The target is TusC, a sulfurtransferase complex subunit from Buchnera aphidicola.

Target sequence: MKTTVAVIFSHAPYGNVIGEEGLNLAISLTSYIQKIGIFFLSDGIFQIYKKKITEKSYFSDYSHKFKMLFFLGVKNYYCEKSSLKNRGILNLKNFFLKVKVLNTKKFMKKVNAFNHILTF

Starting minibinder: MEIETLKEASKELLKALLEAMKKVEGTETVEVTLPALLADGKVRPVPRRIRVTKKGSPVPIPVKEKN

Computed backbone of the complex, before any changes:
């Protein structure tokens, strides 16, 4: 059976664990799903935003989990361009993950290429 | 964090999610118990409400995300 899954992060990490739960699910899904795409939209772009160096636990925890996800075969990471512009983010130097930035139309076209879409 | 531990704990719980995803026709919220890696580094089963959208259906996005 062929199942492909897009995981969309749409919430910021502040005051909740929704993004961490989405990332944990994506890691677990690698046992069953060969093609997983990771998408950052809206406030979800802050899931991969660097924090001050004094927040070591966040930095090591999230960066390690995304590195593990990459080694487990998840190679497709996307960020929606309007979400960056609307939040005043003009470049990606403060992100700890490399992502492909797509305009809204291309972003949604990529999302819609997957059989199922999970939104966090 | 032990990635293999998360995957082992998740096998039976994720089967339920995978079966529910196959049944979704548009956009539905699926309630499942899924493994979660908590801040203390432990993996625990946690009830989750997962929004699932089937290919070909409109994907929910925040209202204020316009060009």
């Amino acid at each position: 059976m062929k199942t492909t899954v897009a995981v969309i992060f749409s919430h910021a990490p502040y005051g909740n664990v929704i993004g961490e739960e989405g990332l944990n699910l994506a890691i677990s899904l690698t046992s069953y799903i060969q093609k997983i795409g990771i998408f950052f939209l809206s406030d979800g772009i802050f899931q991969i935003y660097k924090k001050k160096i004094t927040e070591k636990s966040y930095f090591s925890d999230y960066s390690h989990k995304f590195k593990m996800l990459f080694f487990l075969g998840v190679k497709n990471y996307y960020c929606e361009k309007s979400s960056l512009k609307n939040r005043g983010i003009l470049n990606l130097k403060n992100f700890f993950l490399k992502v492909k930035v797509l305009n809204t139309k291309k972003f949604m076209k990529k999302v819609n290429a997957f059989n199922h879409i999970l939104t966090f | 964090m032990e990635i293999e531990t998360l995957k082992e704990a998740s096998k039976e719980l994720l089967k339920a999610l995978l079966e529910a995803m196959k049944k979704v026709e548009g956009t539905e919220t699926v309630e499942v118990t899924l493994p979660a890696l908590l801040a203390d580094g432990k993996v625990r089963p946690v009830p989750r409400r997962i929004r699932v959208t089937k290919k070909g259906s409109p994907v929910p996005i925040p209202v204020k995300e316009k060009n």

All the structures and binding outcomes here are computational predictions from a model, not experimental measurements.

We begin with Leu17Ile/Leu18Asn, in the binder's helix, which ranks lower than the starting design, our baseline. The original leucines rest against target Leu25 and Tyr32, respectively. The model cannot place the variant reliably, so its contacts are unknown. Polar asparagine may suit this hydrophobic face poorly, though either change could be responsible.

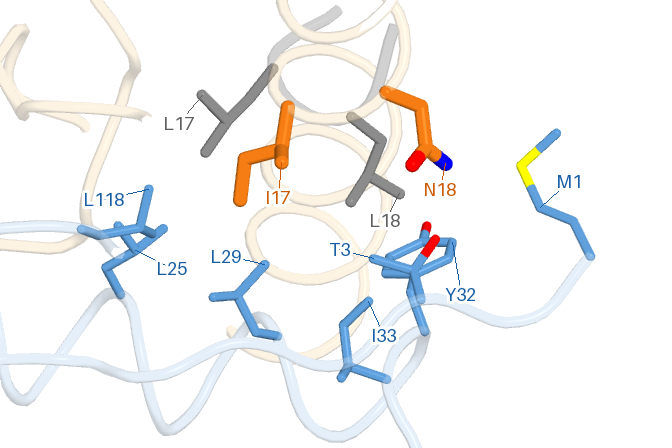
Leu17Ile/Leu18Asn, laid onto the earlier pose, with old side chains gray, new ones orange and target residues, including Leu25 and Tyr32, blue. The close-ups each come from a single predicted structure, whose polar contacts are dashed; the description keeps to bonds found in a majority of the models.

Ile3Met/Lys11Trp, also in the helix, is predicted to be neutral, so the baseline stays. Methionine keeps Ile3's contact with target Met68 but loses Ile27 and Leu72, while tryptophan leans on target Tyr32, which Lys11 only grazes. The loss and gain may cancel.

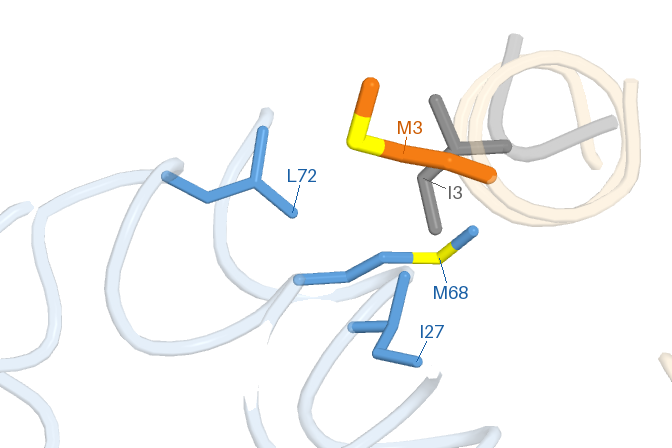
Ile3Met beside target Ile27, Met68 and Leu72.

Leu14Tyr/Pro62Phe/Glu65Phe scores level with the baseline and is set aside. In the helix, Tyr14 trades target Ser28 for Leu29 and Ile33, keeping Tyr32. In the binder's tail, Phe62 settles among target Leu41, Phe107, Met108 and Val111, but Phe65 gives up hydrogen bonds to target Ser42 and Ser83 and a salt bridge to Arg87. Some packing elsewhere goes too, so the losses may offset the new hydrophobic contact.

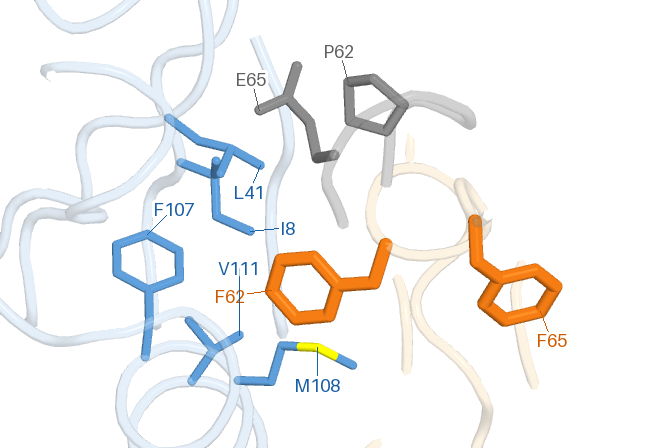
Pro62Phe/Glu65Phe, with the old binder laid onto the new pose, and target Leu41, Phe107, Met108 and Val111.

Leu14Ile/Lys55Arg ranks higher and becomes the baseline. Ile14 meets target Ser28 and Tyr32, just as leucine does. Arg55, in the loop after the binder's second strand, keeps the backbone pairing with target Asn115, extends to Asn112 and Ala113, and adds hydrogen bonds to Asn115 and the Ala113 backbone. Arginine's broad, hydrogen-donating tip is a plausible reason, although this variant does not separate the changes.

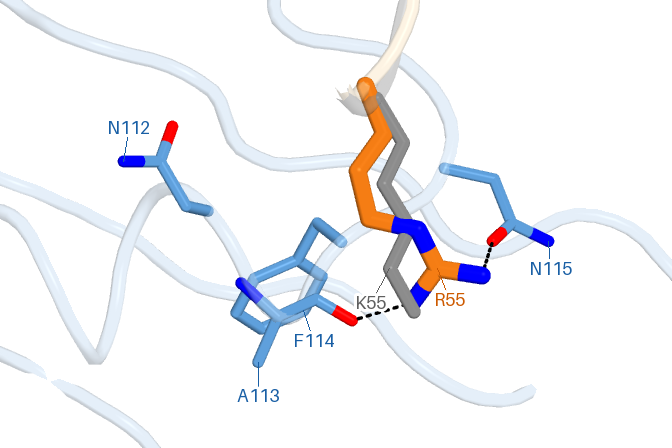
Lys55Arg with target Asn112, Ala113, Phe114 and Asn115.

Leu18Tyr/Arg51Tyr/Arg55Glu scores far below the baseline, and the model finds no dependable placement for it. In the baseline, Leu18 lies against target Tyr32 and Ile33, Arg51 pairs its backbone with target Thr119, and Arg55 bonds to target Ala113 and Asn115. Glutamate's side chain cannot donate hydrogen bonds as arginine's does, which may matter, but so may the bulky tyrosines.

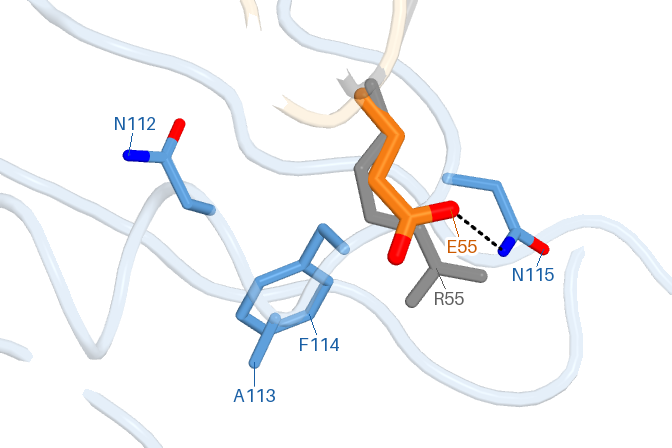
Arg55Glu alongside the target stretch from Asn112 to Asn115.

With Ala36Ile/Val59Ile, the ranking hardly moves and the baseline stands. On the binder's first strand, Ile36 just brushes target Glu21, where alanine has no lasting contact. In the tail, Ile59 adds target Val111 to valine's partners, Met108 and Ile117. Binder Lys7 also gains a hydrogen bond to target Ser31, but these additions appear too modest to matter.

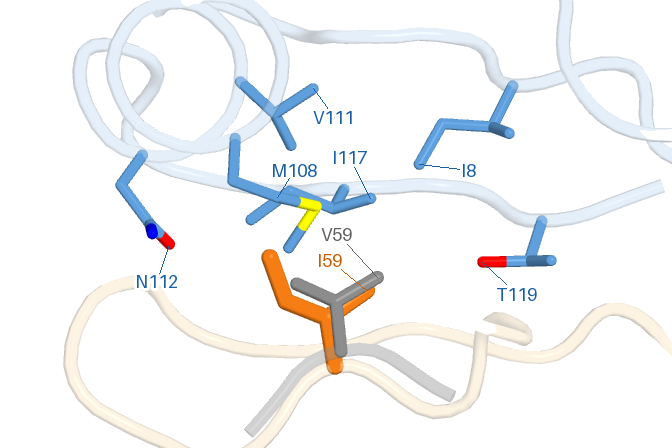
Val59Ile near target Met108, Val111 and Ile117.

Arg55Lys/Glu65Pro is predicted to be neutral and is not kept. Lysine holds the backbone pairing with target Asn115 but lacks arginine's extra hydrogen bonds, and proline drops Glu65's links to target Ser42, Asn86 and Arg87. Removing a negative charge near target Glu80 might compensate. Either way, the result cautions us against crediting the earlier gain to arginine alone.

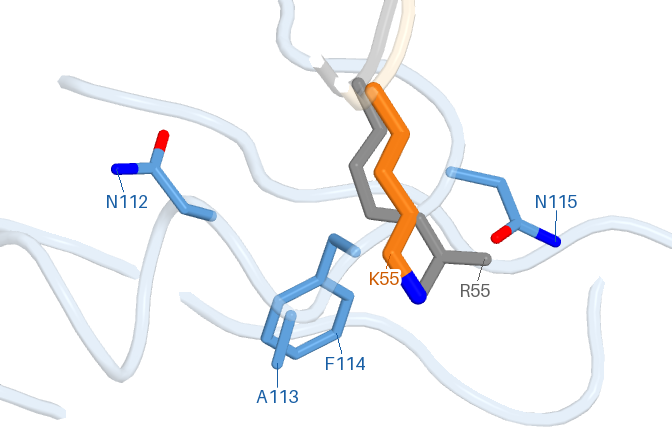
Arg55Lys with target Ala113, Phe114 and Asn115.

Arg51Asn/Glu65Pro ranks alongside the baseline, which again stays. Position 51 pairs with target Thr119 through its backbone, something asparagine can do as well as arginine. Pro65 once more has no lasting contact, suggesting that the salt bridge to target Arg87 is dispensable.

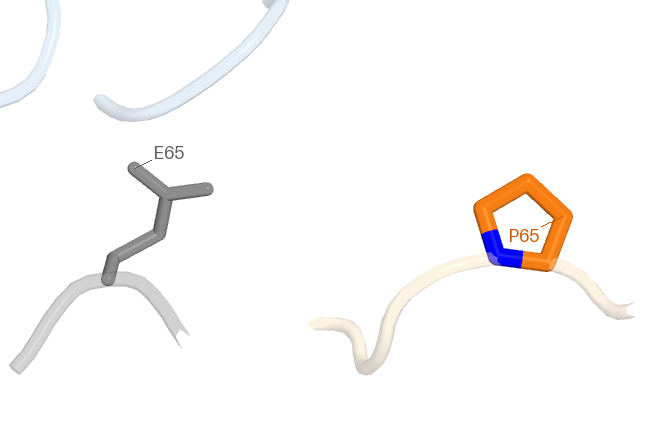
Glu65Pro, with the old binder laid onto the new pose and no target residue near enough to draw.

Leu18Phe/Ile50Pro is a poorer predicted binder. Phe18 keeps target Ile33 but loses Tyr32, and Pro50, on the second strand, leaves target Leu118 and Phe120 for Leu25. Other contacts shift too, with losses at binder Ile3, Leu6 and Leu17. Proline lacks an amide hydrogen and tends to distort strands, so it is a suspect, though the larger ring at 18 could also unsettle the helix.

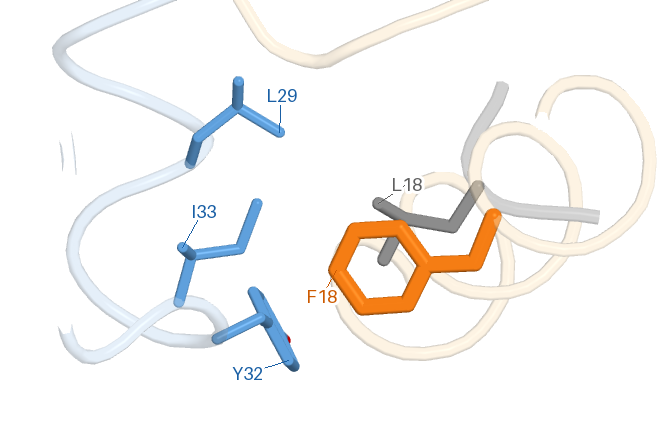
Leu18Phe beside target Leu29, Tyr32 and Ile33.

Arg51Gln/Lys64Met scores about the same as the baseline and is left behind. Glutamine preserves the backbone bond to target Thr119. In the tail, methionine removes a positive charge near target Arg87 and reaches Leu41 and Met108. That looks favorable, and the contacts do not explain why it brings no gain.

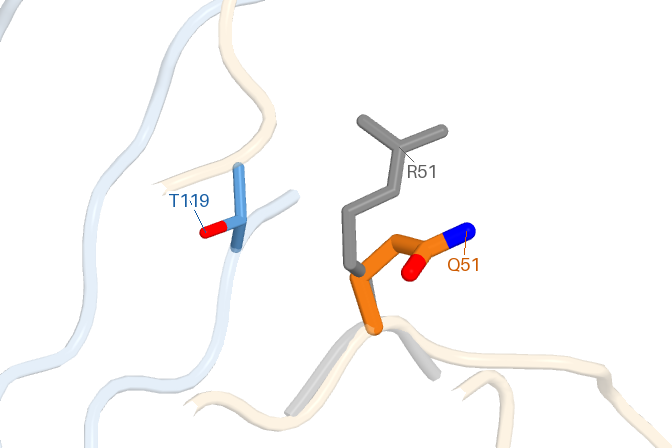
Arg51Gln opposite target Thr119.

Leu34Ile/Ala36Ile/Val59Ile is predicted to be beneficial and gives us a new baseline. On the first strand, Ile34 now meets target Glu21 instead of skimming Leu25, and Ile36 reaches target Glu20 and Glu21, presumably along their nonpolar stems. Ile59 keeps target Met108 and Ile117. Since Ala36Ile/Val59Ile is neutral on the same baseline, Leu34Ile makes the difference, alone or in concert with them.

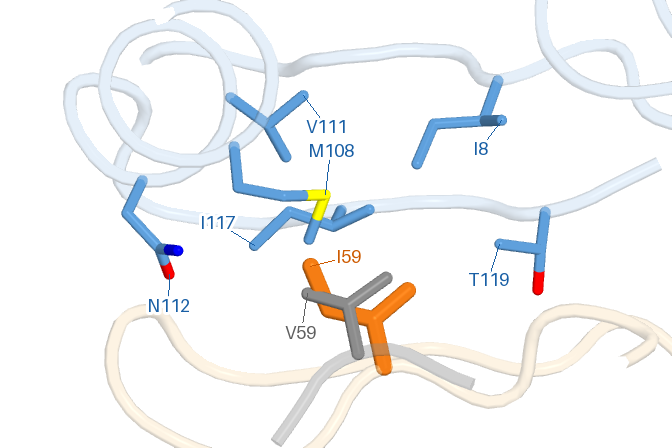
Val59Ile with target Ile8, Met108, Val111 and Ile117.

Lys7Arg/Arg55Leu is far less likely to bind, by the model, and yields no trustworthy arrangement. In the baseline, the helix's Lys7 hydrogen-bonds to target Thr30 and Ser31, and Arg55 lies along target Asn112 to Asn115. With lysine tolerated at 55, and both glutamate and leucine present in large drops, that site may prefer a long, positive side chain. None of these changes is tested alone, however.

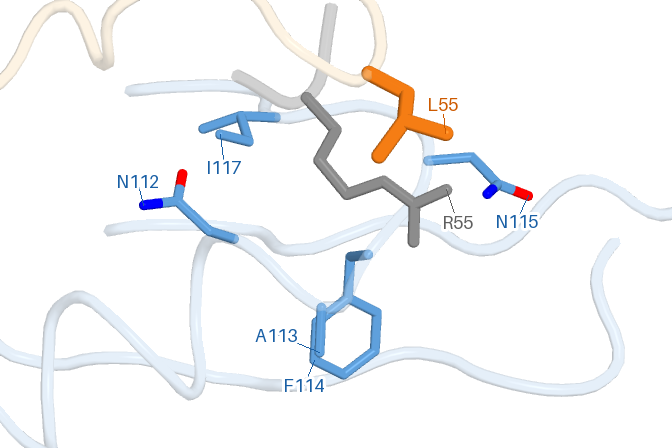
Arg55Leu near target Asn112, Phe114, Asn115 and Ile117.

Val24Leu/Ile50Phe ranks lower. Binder loop position 24 stays at the fringe of target His116, while Phe50 adds target Leu25 and Leu118 to isoleucine's contact with Phe120. Meanwhile, binder Met21 and Lys22 lose target Leu118 and Met1, respectively. Perhaps the ring crowds the neighboring helix, gaining contact at its expense.

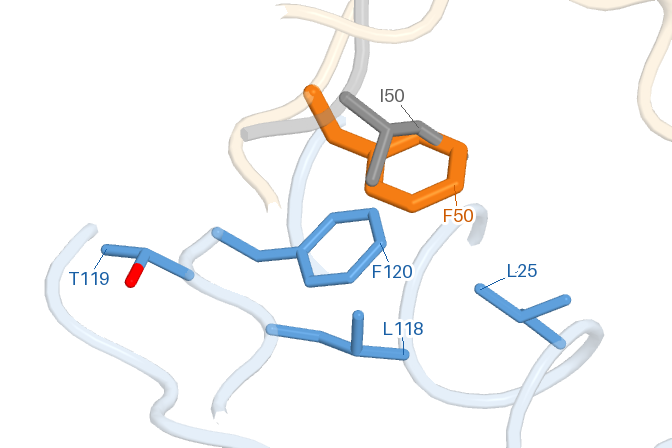
Ile50Phe among target Leu25, Leu118, Thr119 and Phe120.

Lys15Pro/Pro62Gly scores above the baseline and replaces it. Pro15 sits against target Tyr32, where lysine has no stable partner, and Gly62 lets go of target Ser10. Binder Leu18, Ile34 and Ile36 pick up target Ile33, Leu25 and Asn24, respectively, while some contacts earlier in the helix fade. Proline usually disrupts a helix, but here it may reseat it, or a more flexible tail may help.

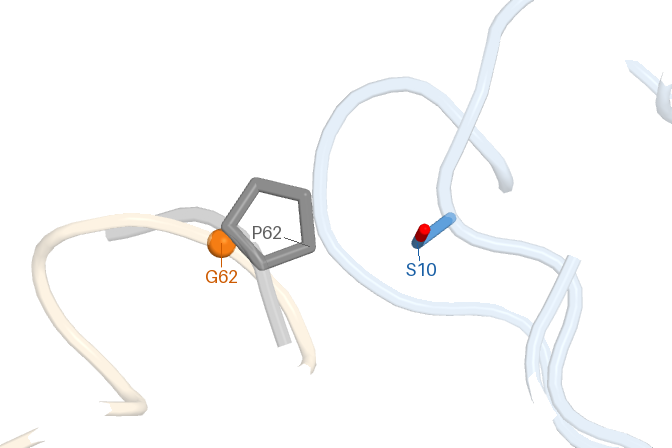
Pro62Gly beside target Ser10.

Lys7Leu/Arg51Asn is a better predicted binder, and we carry it forward as the baseline. Lys7 by now makes only glancing contact with target Thr30, Ser31 and Leu72, whereas leucine nestles against hydrophobic Ile27 of the target. Asn51 keeps the backbone bond to target Thr119. Since Arg51Asn also appears in a neutral variant, leucine is the likelier contributor, though it is not isolated.

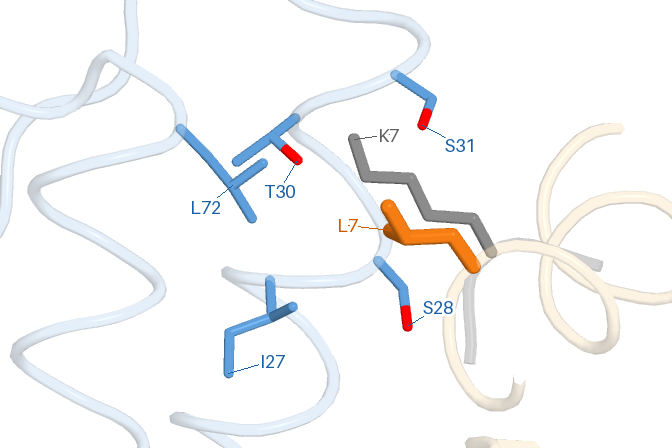
Lys7Leu with target Ile27, Thr30, Ser31 and Leu72.

Ser10Thr/Ile36Asn/Asn67Ser is predicted to be strongly deleterious. In the helix, Thr10 still touches target Ser28 but loses serine's hydrogen bond. Asn36 largely withdraws from target Glu21 and Asn24, and neighboring binder Leu37 loses its backbone bond to that asparagine. Binder position 67 has no lasting contact either way, so the cost probably lies at 10, 36 or both.

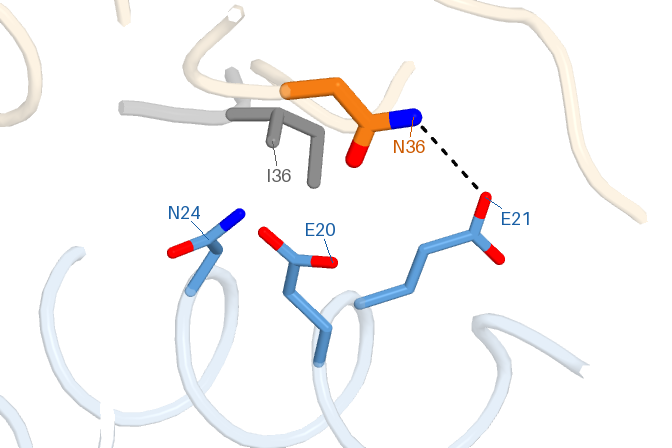
Ile36Asn near target Glu20, Glu21 and Asn24.

Lys22Val/Lys64Met scores below the baseline. At the helix's end, valine touches target Met1 as lysine does, and binder position 64 stays clear of the target. Binder Met21 even gains target Val5 and Leu118, so the contacts do not explain the drop. Valine's weak preference for helices is one possibility.

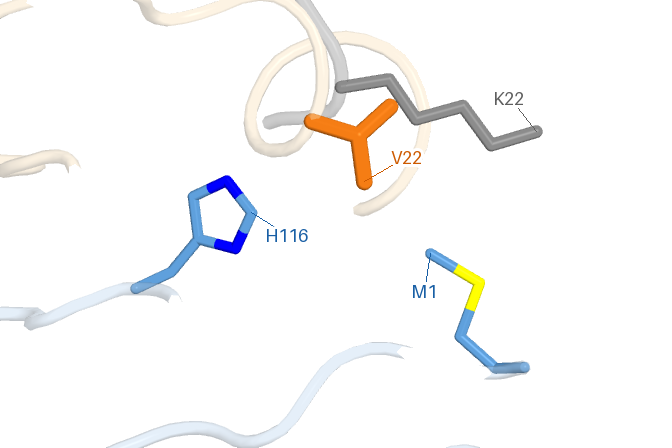
Lys22Val with target Met1 and His116.

The best design overall is therefore the baseline reached with Lys7Leu/Arg51Asn, which also carries Leu14Ile/Lys55Arg, Leu34Ile/Ala36Ile/Val59Ile and Lys15Pro/Pro62Gly. It ranks far higher than the start, and the model is confident in its interface.

Final sequence: MEIETLLEASKELIPALLEAMKKVEGTETVEVTIPILLADGKVRPVPRRINVTKRGSPIPIGVKEKN

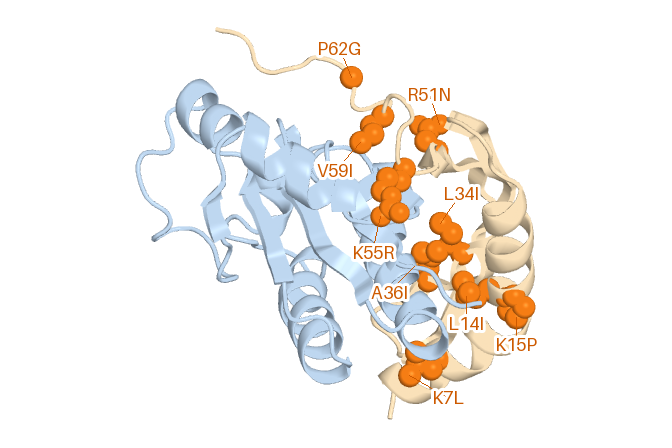
The whole final complex, with the target pale blue, the binder pale orange and side chains that differ from the start as orange spheres.

So what does TusC want from a binder? The predictions favor a helix with a mostly aliphatic face. Binder Ile3, Leu6 and Leu7 cover target Ile27, Met68 and Leu72, while binder Ile14, Pro15, Leu17 and Leu18 cover target Leu25, Tyr32 and Ile33. Between these groups, the binder's small Ser10 hydrogen-bonds to target Ser28. On the first strand, the model favors isoleucines at 34 and 36, against target Glu21, Asn24 and Leu25.

The second strand pairs with target Thr119 and Ile117 through the backbones of binder positions 51 and 53, with arginine, asparagine or glutamine all acceptable at 51. Isoleucine is favored at 50, against target Leu118 and Phe120, and a long, positive side chain at 55, beside target Asn115. Binder Arg48 forms a salt bridge with target Glu21, though no variant tests it. The tail appears more forgiving, and extra hydrophobic contact there brings no clear predicted gain.

The predictions argue against asparagine at hydrophobic positions 18 and 36, aromatic rings at 18 and 50, proline at 50, and glutamate or leucine at 55, and they suggest care with threonine at 10 and valine at 22. Each of these warnings is an inference from changes made in combination.